# Interface mutations in a nanobody designed against EF1B

The target was the translation elongation factor EF1B beta/delta subunit guanine nucleotide exchange domain-containing protein.

Target sequence: MFVLGKVLCVMKVFPEDESDLEGLLDRVKKVEGCNTAKIIEYVFGAKVIQASFVTEDGSGRDFETEVSAIQGVSNVQVEEVGLIS

Starting nanobody, numbered sequentially: EVQLLESGGGEVQPGGSLRLSCAASGFAVSDRPMSWYRQAPGKQREWVSTILWPGSTYYAESVKGRFTISRDNAKNTLYLQMSSLRAEDTAVYYCATVEETKGYGGSYTIEVYWGQGTLVTVKP

All structures and outcomes were computed rather than measured, with each effect resting on how a structure prediction model scored the interface.

## CDR1 and CDR2 against target F14 and F44

The first candidate carried P54F in CDR2 and was predicted to weaken binding, so the starting design remained the running best. Like the proline, the phenylalanine lay against target F14 and N75, but other binder contacts shifted. W53 exchanged target N75 for Y42, L52 left target A46, and Y58 lost its hydrogen bond to the backbone of target K47. The compact, rigid proline may have helped to position the loop.

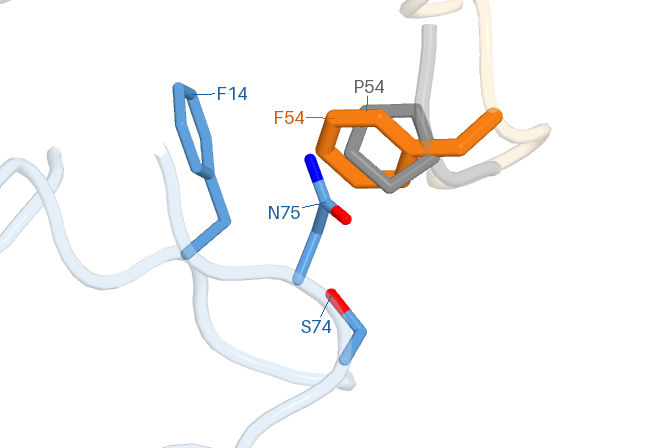
Binder mutation P54F is shown with the old side chain in gray, the new one in orange, and target F14, S74 and N75 in blue. Only one of the repeated predictions is pictured each time, with dashes for its possible hydrogen bonds; only those that persist from model to model count as bonds in the text.

Combining P33W and S35I in CDR1 with P54L and S56L in CDR2 greatly reduced predicted binding. Binder P33 and S35 had both rested against target F44, while binder S56 had hydrogen-bonded to the backbone of target P15. Larger side chains might have crowded F44, and leucine lacks serine's hydroxyl, but the model found no reliable arrangement of the complex in which to check either idea.

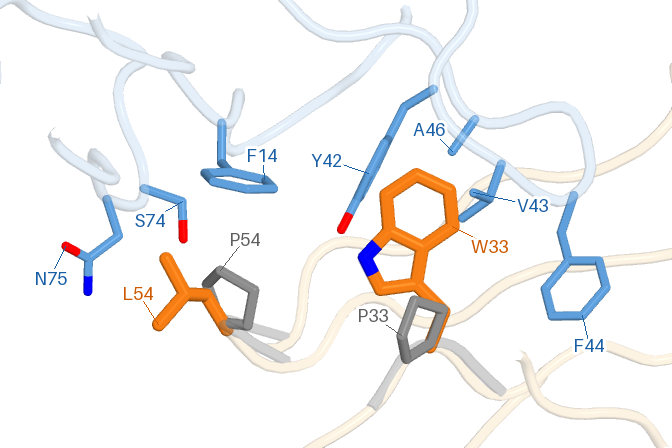
P33W and P54L are superimposed on the earlier design's pose, near target F14, V43, F44 and N75.

A candidate bearing P33F, T50M, P54H and Y59H was far less likely to bind, by the model, and its placement was uncertain. In the running best, T50 of CDR2 both touched target F44 and hydrogen-bonded to its backbone. Methionine could not have supplied the same hydroxyl, although its effect was inseparable from those of the other three mutations.

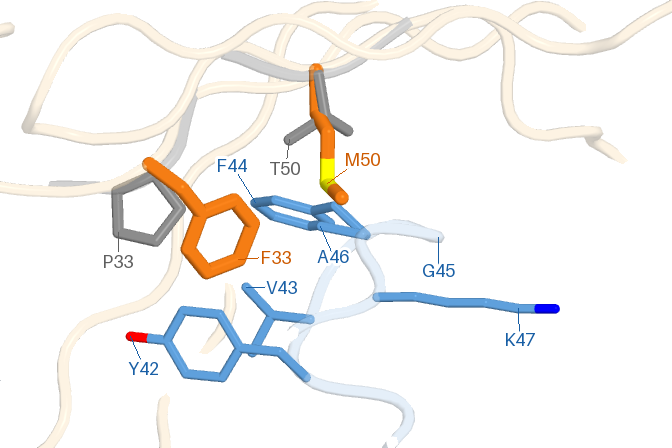
P33F and T50M are overlaid on the earlier design's pose, beside target V43, F44 and G45.

The single CDR2 mutation L52M was predicted to be strongly deleterious. The leucine had lain among target F14, Y42 and A46, bridging two segments of the target chain. Methionine is also hydrophobic, yet it gave no dependable binding geometry, which suggested that this site depended on leucine's shorter, branched shape.

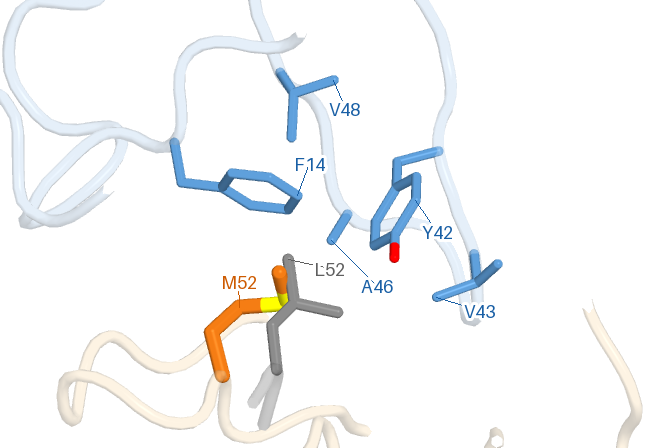
Binder L52M is shown among target F14, Y42 and A46.

Together, S35G, P54D, Y58T and Y59H were far inferior by the score. Binder Y58 had lain across target E18, A46 and K47, and the backbone of binder Y59 had hydrogen-bonded to that same glutamate. Threonine would cover less of this surface, and aspartate would bring a charge beside target F14. With the complex poorly defined, neither explanation could be singled out.

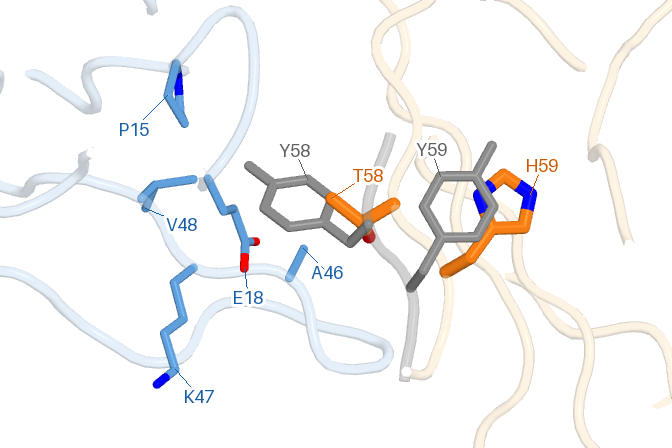
Binder Y58T and Y59H appear with target E18, A46 and K47.

## CDR3 and the surroundings of target F44

Predicted binding fell sharply with V98Y in CDR3. The valine had been one of several binder residues enclosing target F44, along with A96, V112 and the framework aromatics Y37 and W47. The model could not place the mutant with confidence, plausibly because there was no room for a tyrosine ring.

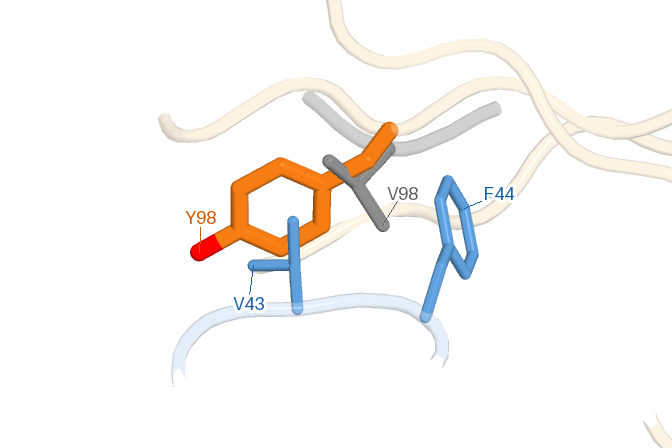
Binder V98Y is drawn beside target V43 and F44.

A28T in CDR1, with K102R, Y104F and Y108N in CDR3, was predicted to be about neutral. None of these positions made a consistent contact with the target before or after mutation, which probably explained their tolerance. The mutations were not retained.

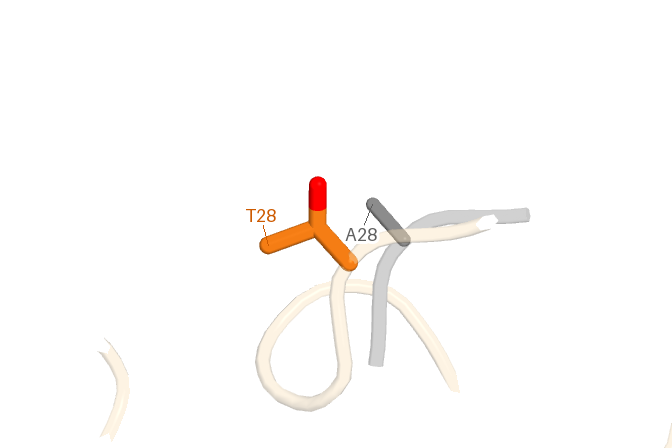
Binder A28T is shown with no target residue near enough to be drawn.

The combination of P33I, P54T, T97F and V112Y was predicted to weaken binding greatly, and it yielded no trustworthy complex. Binder P33 and V112 had pressed against target F44, which binder T97 only grazed. Two added aromatic rings could have crowded this region, and the removal of two prolines could have loosened CDR1 and CDR2.

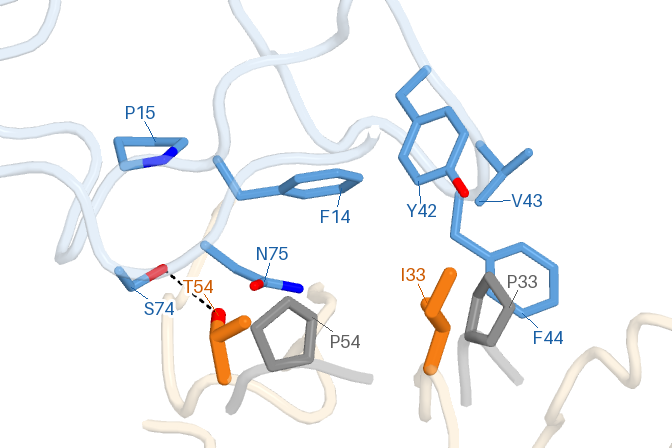
Binder P33I and P54T appear with target F14, V43, F44 and N75.

## The target surface from F44 to K47

With Y58H alone, the nanobody was much less likely to bind, by the model. The tyrosine had covered target E18, A46 and K47 and hydrogen-bonded to the K47 backbone, whereas the mutant had no well-defined position on the target. Histidine's smaller, more polar ring was presumably a poor substitute on this patch.

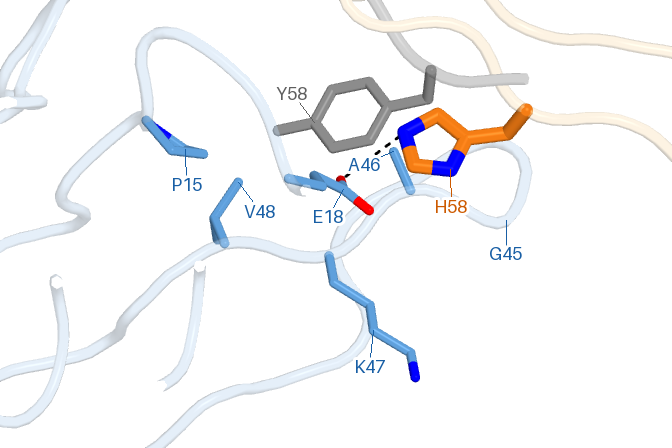
Binder Y58H is shown against target E18, A46 and K47.

Pairing S35R with Y58R gave a candidate far inferior by the score, and the starting design remained the running best. Long, charged side chains replaced a small residue beside target F44 and an aromatic one beside target K47. Any attraction to target E18 apparently failed to compensate, although the predicted complex was too uncertain to show new contacts.

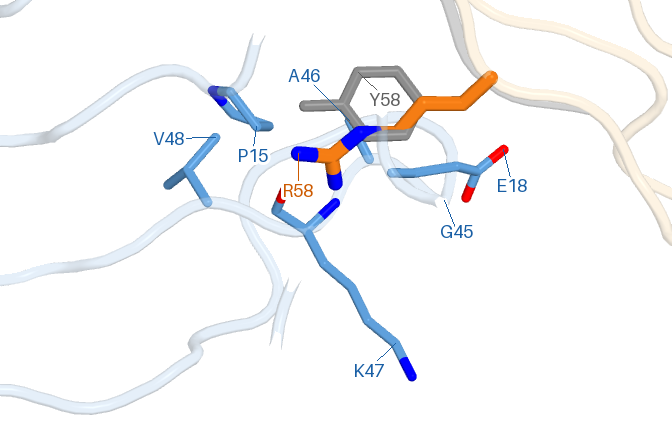
Y58R is laid onto the earlier design's pose, near target E18, A46 and K47.

V98A in CDR3 was predicted to be beneficial, and this candidate became the running best. The alanine still touched target F44, and binder E100 gained a contact with target Y42. Taken with V98Y, the result suggested that space at position 98 was limited and that a smaller residue let CDR3 settle more closely against the target.

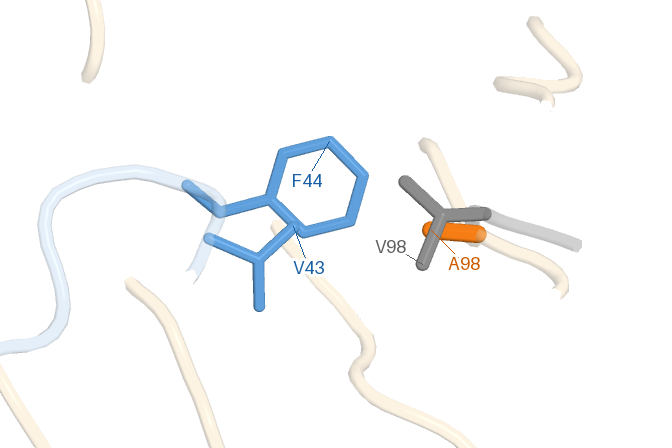
Binder V98A is drawn next to target V43 and F44.

Adding Y58F and I110V improved predicted binding, and both passed into the running best. Binder F58 lost the hydrogen bond to target K47 but kept its packing against target E18, A46 and K47 and also reached P15. Binder position 110 had no persistent contact with either side chain, making Y58F the likelier cause, though it was not tested alone. Set beside the histidine, threonine and arginine variants, this implied that a hydrophobic ring mattered more than the hydrogen bond.

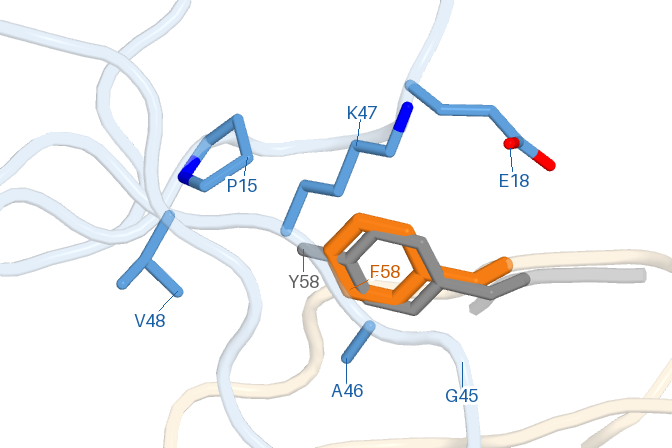
Binder Y58F appears with target P15, E18, A46 and K47.

## CDR2 and the outer part of CDR3

A candidate with P54F, T57I, Y108W and the reversion F58Y was predicted to be deleterious and was set aside. Binder W108 gained contacts with target K12 and Y42, but I57 made no stable contact, and the restored Y58 did not engage target K47. Replacing binder P54 also removed a backbone hydrogen bond that the running best made to target S74. As with P54F alone, binder W53 moved from target N75 to Y42 and binder L52 lost target A46, here along with Y42. This recurrence pointed to P54F without excluding the other mutations.

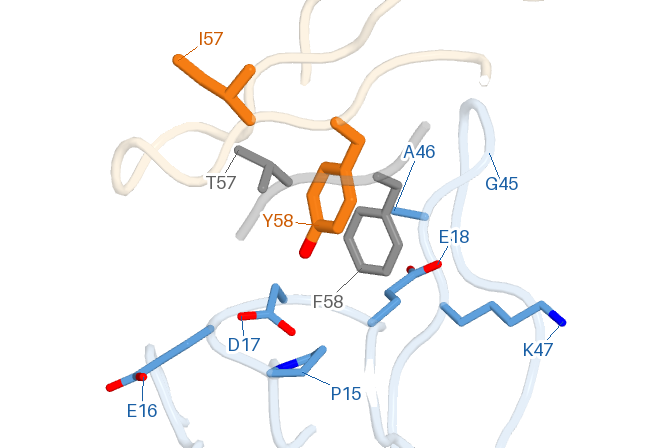
Binder F58Y and T57I are shown near target E16, D17, E18, A46 and K47.

S56T, K102R, E111Q and the reversion V110I were together predicted to strengthen binding, and all four entered the running best. Binder T56 kept the hydrogen bond to the backbone of target P15 and also packed against that residue, as threonine's extra methyl group would allow. Meanwhile, binder F58 lost its contact with P15, and binder P54 its hydrogen bond to target S74. In CDR3, R102 only brushed target E79, as the lysine had, I110 lightly touched target Y42, and Q111 made no regular contact. S56T offered the clearest explanation, but no candidate isolated it.

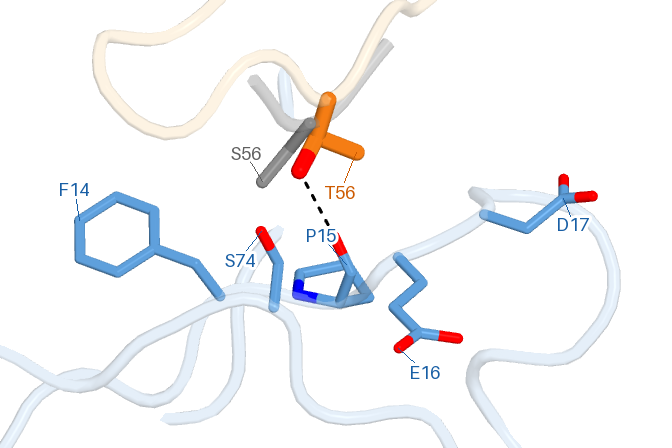
Binder S56T is drawn with target F14, P15 and E16.

G103L in CDR3 left predicted binding essentially unchanged and was not carried forward. Neither glycine nor leucine engaged the target consistently. The neighbouring binder R102 gained a hydrogen bond to the backbone of target E79, with no evident benefit.

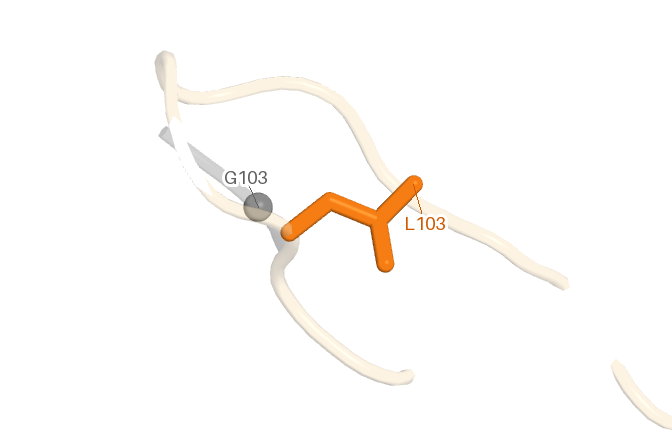
Binder G103L appears without any target residue close enough to be drawn.

The CDR2 pair L52F and Y59I reduced predicted binding severely, and the running best was kept. Binder L52 had contacted target F14, Y42 and A46, while binder Y59 had bonded to target E18 through its backbone, which isoleucine could in principle also do. Given the L52M result, a poor fit at position 52 seemed the likelier cause, but there was no reliable model of the complex to confirm it.

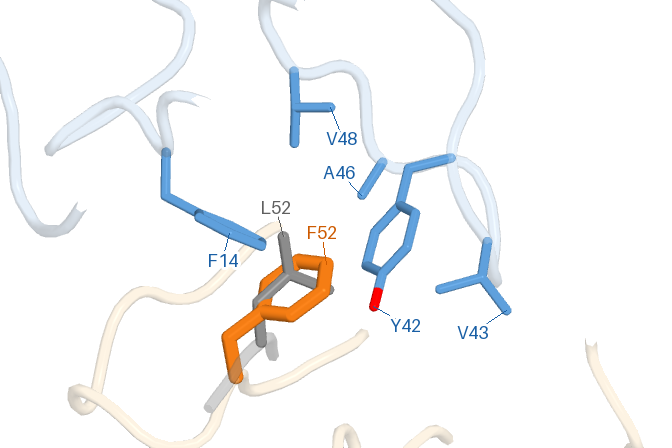
Binder L52F is shown among target F14, Y42 and A46.

## The interface as a whole

The best design overall carried S56T, Y58F, V98A, K102R and E111Q and was far superior to the starting design by the score. Its interface was confidently predicted and included a salt bridge between framework K64 and target E18.

Final sequence: EVQLLESGGGEVQPGGSLRLSCAASGFAVSDRPMSWYRQAPGKQREWVSTILWPGTTFYAESVKGRFTISRDNAKNTLYLQMSSLRAEDTAVYYCATAEETRGYGGSYTIQVYWGQGTLVTVKP

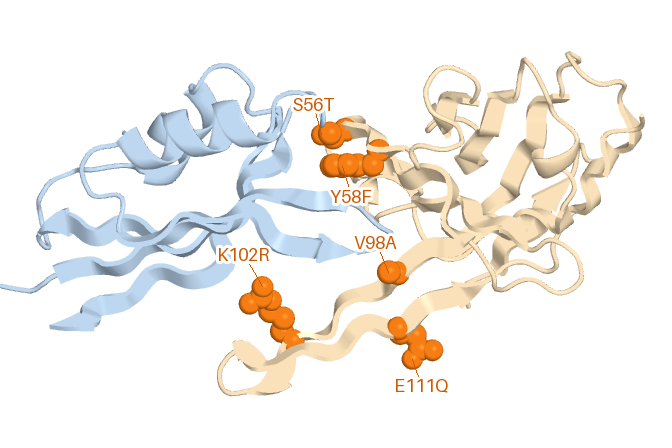
The final complex is shown with the target in pale blue, the binder in pale orange, and side chains that differ from the start as orange spheres.

The predictions favored a binder that enclosed target F44 with compact residues (P33, S35, T50, A96, A98 and V112) and the aromatics Y37 and W47, with W47 and T50 also bonding to its backbone. At position 98, alanine was preferred to valine. In CDR2, they favored leucine at 52 between target F14, Y42 and A46, and W53 and P54 against target F14 and N75. Phenylalanine at 58 and threonine at 56 appeared to suit target A46–K47 and P15 respectively, although both arrived with other mutations.

The changes to avoid, according to the predictions, were a bulky ring at binder position 98, methionine at 52, phenylalanine at 54 and histidine at 58. Combined mutations argued less directly against other replacements at 52, 54 and 58, and against added bulk or charge around target F44. Peripheral CDR3 positions tolerated substitution, whereas at the core of the interface the model favored only small adjustments to side chains already in contact.